User: The target is a bacterial DUF4440 domain-containing protein: MNPEPEKLKTMKRIVTIFALCITFATFASGQKPTAKSGSAETQIRAVLDITAVGWNTGDLSKYLYAYVPEATEMLSTGPAGGVEAIEKTMKEGFWKSGRPLQQLRYENLVVRMLGKENALVTGQYILSGADKPDRKGWFTTVWTKTKSGWRMIHDHS

The starting binder is a nanobody: QVQLQESGGGLVQAGGSLRLSCATSTHLSNLAIVAWFRQAPGKEREFVAVLFTVLDITDYANSVKNRFTISRDNAKNTVYLQMNSLKPEDTAVYYCAALLSSVDTSYDNGYYNWGQGTQVTVSS

This is the structural model for those sequences.
Amino acid sequence: MNPEPEKLKTMKRIVTIFALCITFATFASGQKPTAKSGSAETQIRAVLDITAVGWNTGDLSKYLYAYVPEATEMLSTGPAGGVEAIEKTMKEGFWKSGRPLQQLRYENLVVRMLGKENALVTGQYILSGADKPDRKGWFTTVWTKTKSGWRMIHDHS
Amino acid sequence: QVQLQESGGGLVQAGGSLRLSCATSTHLSNLAIVAWFRQAPGKEREFVAVLFTVLDITDYANSVKNRFTISRDNAKNTVYLQMNSLKPEDTAVYYCAALLSSVDTSYDNGYYNWGQGTQVTVSS
Repeated sequence: MNPEPEKLKTMKRIVTIFALCITFATFASGQKPTAKSGSAETQIRAVLDITAVGWNTGDLSKYLYAYVPEATEMLSTGPAGGVEAIEKTMKEGFWKSGRPLQQLRYENLVVRMLGKENALVTGQYILSGADKPDRKGWFTTVWTKTKSGWRMIHDHS
Repeated sequence: QVQLQESGGGLVQAGGSLRLSCATSTHLSNLAIVAWFRQAPGKEREFVAVLFTVLDITDYANSVKNRFTISRDNAKNTVYLQMNSLKPEDTAVYYCAALLSSVDTSYDNGYYNWGQGTQVTVSS
């Protein structure tokens, strides 16, 4: 068995596969994300919109829509775990009187993909209204693609 | 900015039906949210129904579930509120509201764009 003729055939096959992959990648790059409907960024922003509506209509379950059951939240006392813990924090704080006093919006959202199925999302929340000074802060969140769509696994606000 | 025009309000007897329309000045794909609110005399404005356009999700206030249906016609840039089994308590000015998509345009600081409202009066 002559190894050099097989190596040459293998190298030619590798180059052919490489050229097909490059051609396919070039064809795929013609579909570069343009922030269209269906992109990961578009879907993550849509989930955040649901949370803002939940906050602004006093619907805690809709606000929590973005979290997986095992999601963690970073508090001043350290990480708290499970969406049930997050719900408890909200009931003791912003929902203490049944709903938040101020309205929520997001600004300066940046979605950074960590591979195909995970993302780092940063941004600014603004609470306004109710004759109170605006309350602003920055958040860092980690997201994953689930069977039900994009959901937050960690929230540090 | 985006303009919203409601229509289809009027006087109807209890148990009747109305369909409200909210025509938008832009394609619905440019909107993240289209919602209906209502305000009865002497009461605060309250949420009625919402359409999340990207994920095609709808939701309703408890007081109108199973009686009201939000839907859309993308070709007409219009969102509808079908109101069935109307009650005198549904008497209010109904407002359409929309939020522009953050991925397609600059935010206007997260404020909703509002229509001028349409009166719905349900007589007993």

Where do they meet?

Advisor: Mainly along a target helix. With each chain numbered sequentially, not by an antibody scheme, binder I33 in CDR1 rests on target D49 and V53. In CDR2, F52 covers target I50 and V53, binder V54 and L55 gather around target A46, and binder D59 forms a salt bridge with target K62, close to the target's own D59. Framework F47 touches target T57, and V103 in CDR3 meets target T42 and R45. Every structure and outcome here is computed, not measured.

User: Would you keep the D104M candidate or drop it?

Advisor: Drop it; predicted binding suffers badly. Binder D104, in CDR3, has no stable partner on the starting interface, yet with methionine the nanobody cannot be placed reliably. The mutation removes a negative charge, but the contacts don't explain the loss.

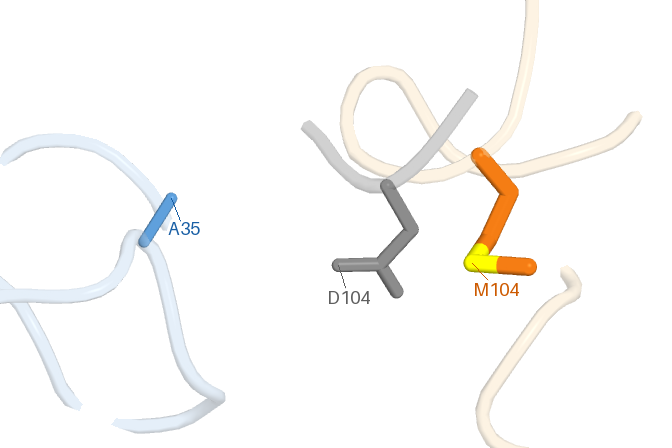
D104M near target A35, with the old side chain gray, the new one orange and the target blue. Each close-up shows one of several predicted models, with close polar atoms joined by dashes; only those that persist from model to model count as bonds in the text.

User: Is V54Q an improvement or a regression?

Advisor: A large predicted regression. Binder V54 sits against target T42 and A46, whereas glutamine leaves no convincing binding mode. A compact, nonpolar side chain probably suits this patch better than a longer, polar one.

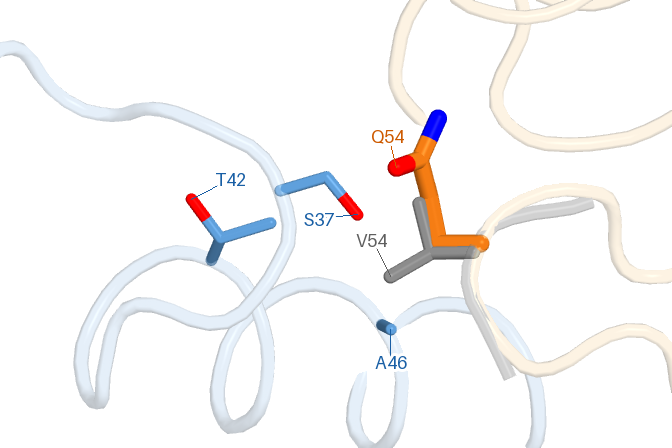
V54Q with target S37, T42 and A46.

User: Tell me plainly whether L55P helps or harms.

Advisor: It harms predicted binding severely. Binder L55 leans on target A46, and with proline the complex becomes uncertain. Proline has less reach and restricts the backbone, so it may both lose that contact and distort CDR2.

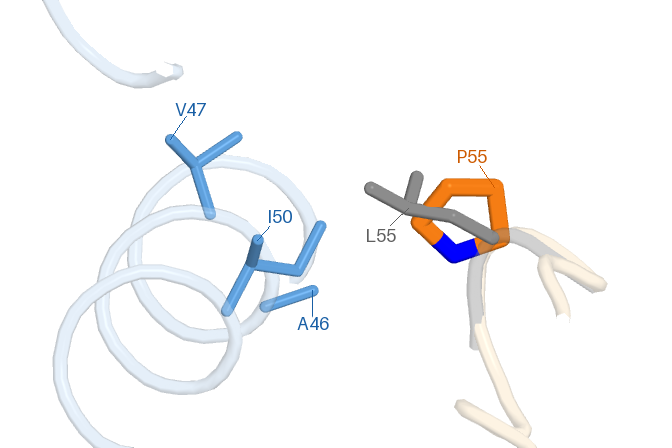
L55P with target A46, V47 and I50.

User: Would L55W leave the nanobody worse at binding the target, or better?

Advisor: Much worse, in the prediction. Leucine's contact with target A46 again gives way to an unresolved complex. Tryptophan is hydrophobic but perhaps too bulky, and together with proline it suggests that size and shape matter here.

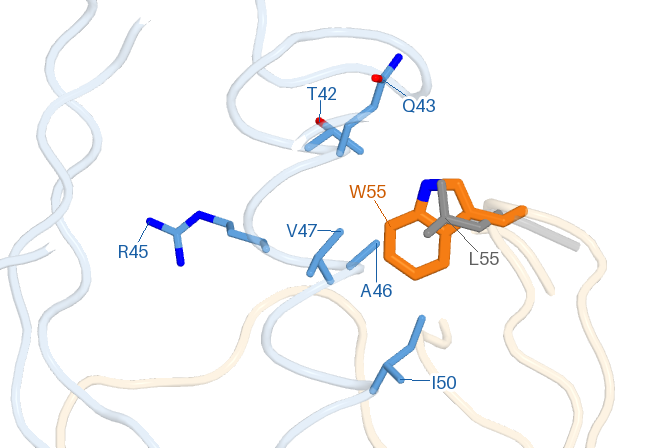
L55W with target residues including Q43, A46, V47 and I50.

User: How would you tag S102L: better, worse or tie?

Advisor: Better, by a wide computed margin. Binder S102 only grazes target R45. Leucine settles against target A52, while its backbone hydrogen-bonds to target D49 and to the backbone of Y106, in a target strand.

The nanobody also shifts. Binder S101 gains a hydrogen bond to target D49, binder F52 reaches target K62, and binder V103 trades target T42 for L48. Leucine plausibly anchors CDR3 on the helix, positioning its backbone to pair with the strand. This candidate becomes the baseline.

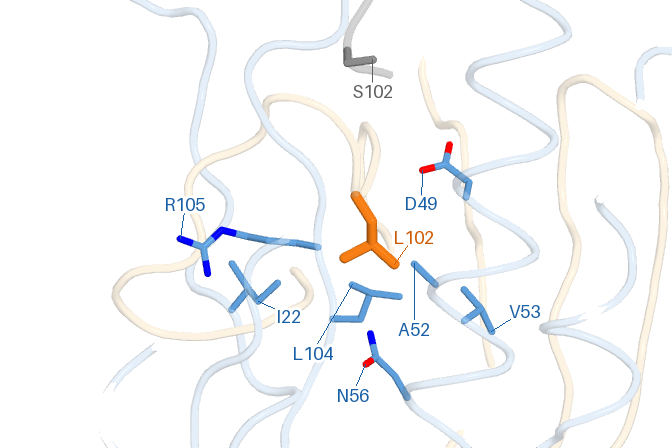
S102L with target residues including D49, A52, V53 and R105.

User: What is the verdict on Y111F: tighter, looser or the same?

Advisor: Predicted to be far looser. Binder Y111, in CDR3, makes no lasting contact with the target, but with phenylalanine no dependable arrangement emerges. Only a hydroxyl is removed. It may support the loop's shape or its exposure to water, though the contacts give no answer.

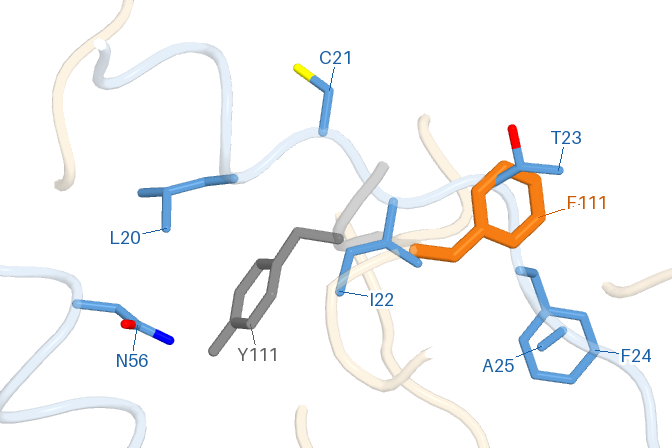
Y111F with target L20 through A25 and N56.

User: Keep or drop Y111R?

Advisor: Keep it; predicted binding improves. The nanobody repositions, although arginine, like tyrosine, has no consistent target partner, so no direct contact accounts for the gain. Both have polar ends that phenylalanine lacks, which may be what this position prefers. The baseline now carries S102L and Y111R.

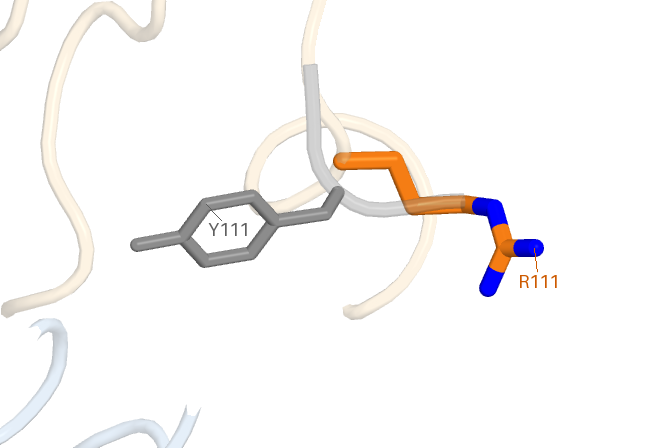
Y111R, with no target residue near enough to draw.

User: Is T105V an improvement or a regression over that baseline?

Advisor: A steep regression in modelled binding. Binder T105, in CDR3, lies against target R105 and hydrogen-bonds to it through the backbone. Valine loses these contacts and the nanobody moves. The side chains are similar in shape, so exchanging a hydroxyl for a methyl is the likely problem.

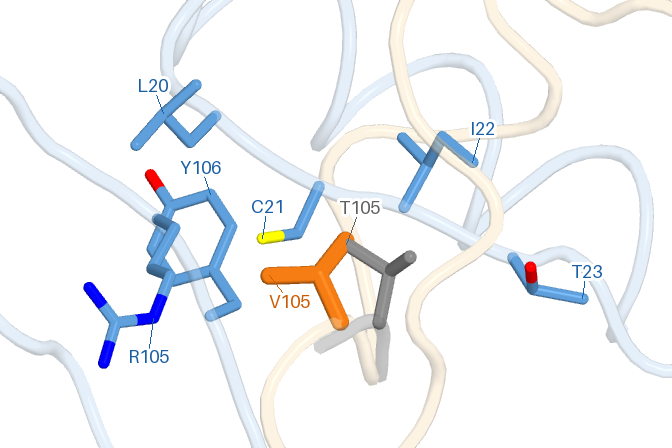
T105V with target L20 through T23, R105 and Y106.

User: Does F52L help or harm?

Advisor: It is predicted to do great harm. Binder F52 spans target I50, V53 and K62, while the leucine candidate finds no well-defined position. The broad aromatic ring probably covers these nonpolar side chains and the lysine's hydrocarbon stem in a way leucine cannot.

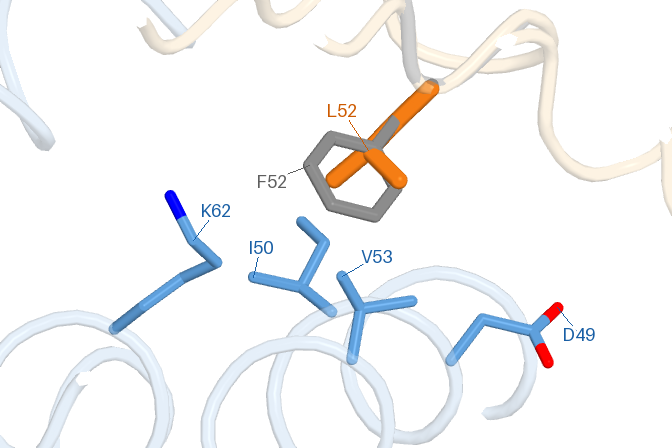
F52L with target D49, I50, V53 and K62.

User: Hypothetically, would the F52A candidate be a worse binder or a better one?

Advisor: Far worse, as computed. Where phenylalanine covers target I50, V53 and K62, alanine merely brushes I50, and the binder shifts. Both substitutions point to a need for a large, flat side chain here.

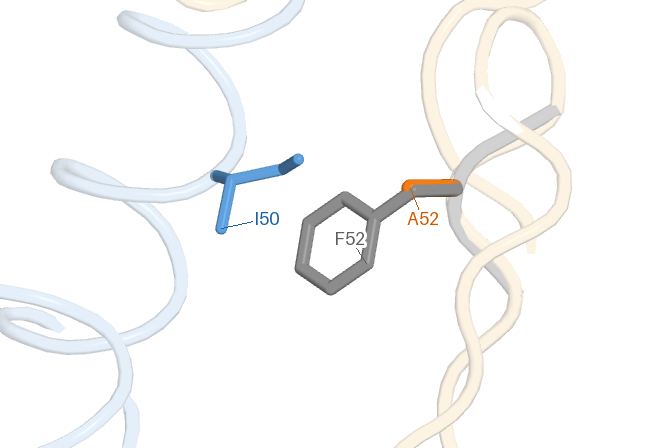
F52A with target I50.

User: Better, worse or tie for L102I?

Advisor: Worse, with a large predicted loss. In the baseline, binder L102 rests on target A52 and V53, with backbone hydrogen bonds to target D49 and Y106. Isoleucine only skims target R45, and the nanobody adopts a different orientation. As the two are isomers, branching next to the backbone probably spoils the fit.

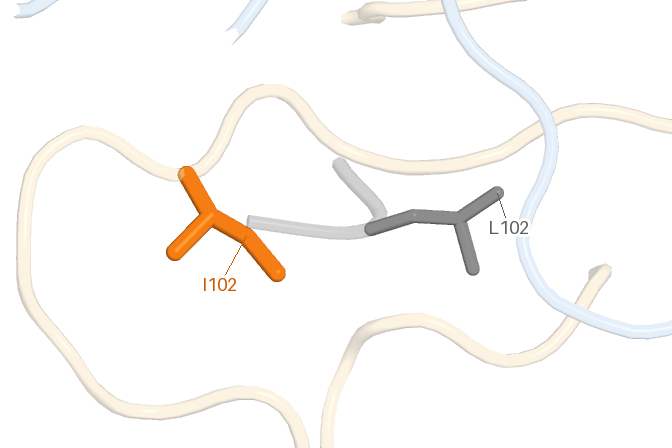
L102I, with no target residue within drawing range.

User: Tighter, looser or the same with V103R?

Advisor: Much looser, by prediction. Binder V103 nestles among target R45, L48, Y106 and L109, between helix and strand. With arginine there is no trustworthy placement. A long, positive side chain likely fits poorly in this largely nonpolar space, especially beside target R45.

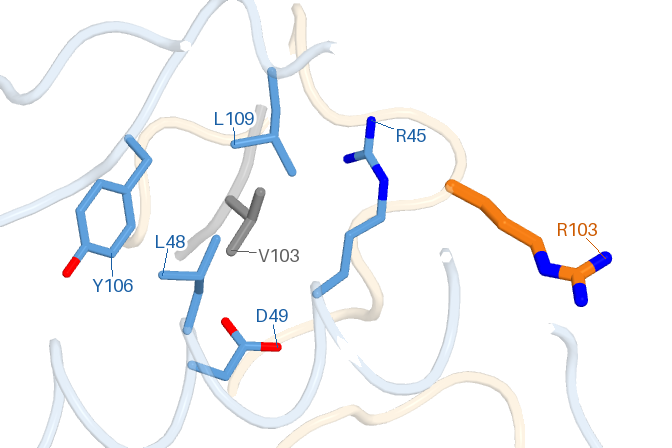
V103R with target R45, L48, D49, Y106 and L109.

User: Would you keep D104Y or drop it?

Advisor: Drop it; expected binding falls sharply. Unlike in the starting design, binder D104 is now closely engaged. It forms a salt bridge with target R45, pairs backbones with Y106, touches E107, and hydrogen-bonds to the backbone of N108 and L109. Tyrosine leaves the complex unsettled, presumably because a bulky, neutral ring cannot replace a small carboxylate in that network.

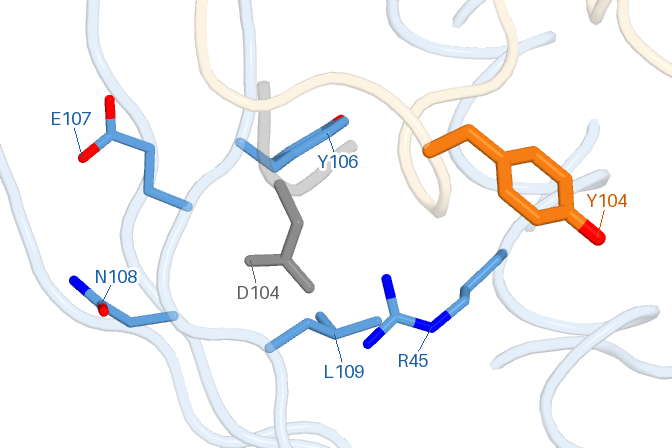
D104Y with target R45 and Y106 through L109.

User: Is T105S an improvement or a regression?

Advisor: A predicted improvement. Serine gives up threonine's contacts with target R105. As the nanobody adjusts, binder F47 regains target T57 and binder I57 leaves target Y65. Valine also loses R105 and fares badly, so that contact alone cannot decide the outcome. Keeping a hydroxyl while shedding bulk may let the loop sit more comfortably. T105S joins the baseline.

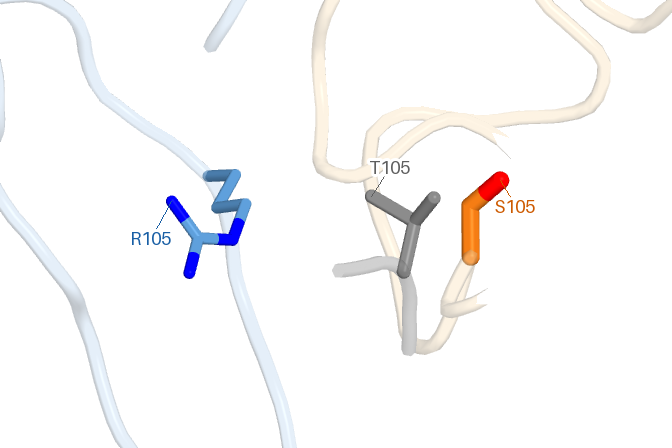
T105S with target R105.

User: Plainly, does L102S help or harm?

Advisor: It harms predicted binding greatly. Binder L102 now touches target A52, V53 and R105, and its backbone bonds to target D49 and Y106. Restoring serine leaves no persistent contact. Serine has the same backbone groups, which suggests that leucine's side chain is what holds them in place.

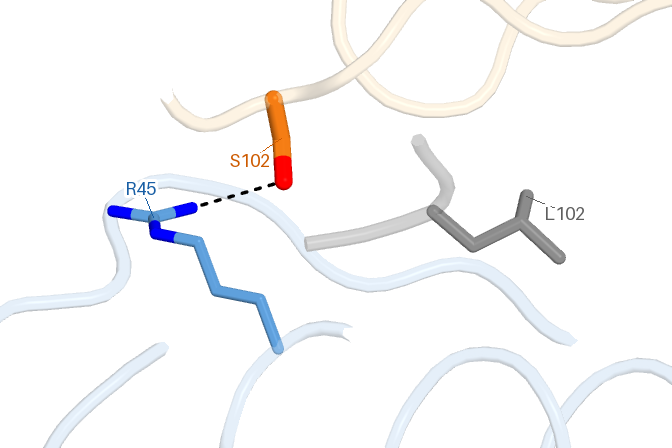
L102S with target R45.

User: Which design comes out best overall?

Advisor: The one carrying S102L, Y111R and T105S, which has a confidently modelled interface and is predicted to bind far better than the start: QVQLQESGGGLVQAGGSLRLSCATSTHLSNLAIVAWFRQAPGKEREFVAVLFTVLDITDYANSVKNRFTISRDNAKNTVYLQMNSLKPEDTAVYYCAALLSLVDSSYDNGRYNWGQGTQVTVSS

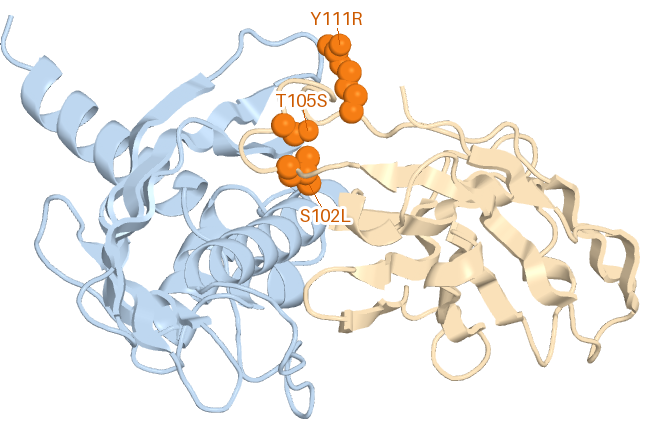
The whole final complex, with the target pale blue, the binder pale orange and the side chains changed by S102L, Y111R and T105S as orange spheres.

User: What does this target want from a binder?

Advisor: The predictions favor closely fitted nonpolar side chains along the target helix: aromatic binder F52 over target I50 and V53, with binder V54 and L55 at target A46. Binder I33 and F47 extend that surface, and binder D59 pairs with target K62.

In CDR3, they favor a segment linking helix and strand. Binder S101 hydrogen-bonds to target D49, leucine at 102 and valine at 103 supply the packing, and aspartate at 104 engages target R45 and the backbone of N108 and L109. The backbones of binder 102 and 104 pair with target Y106. Serine at binder 105 and arginine at 111 are preferred too, probably for indirect reasons.

They disfavor shrinking binder 52, glutamine at 54, proline or tryptophan at 55, serine or isoleucine at 102, arginine at 103, large neutral residues at 104, and wholly nonpolar side chains at 105 or 111.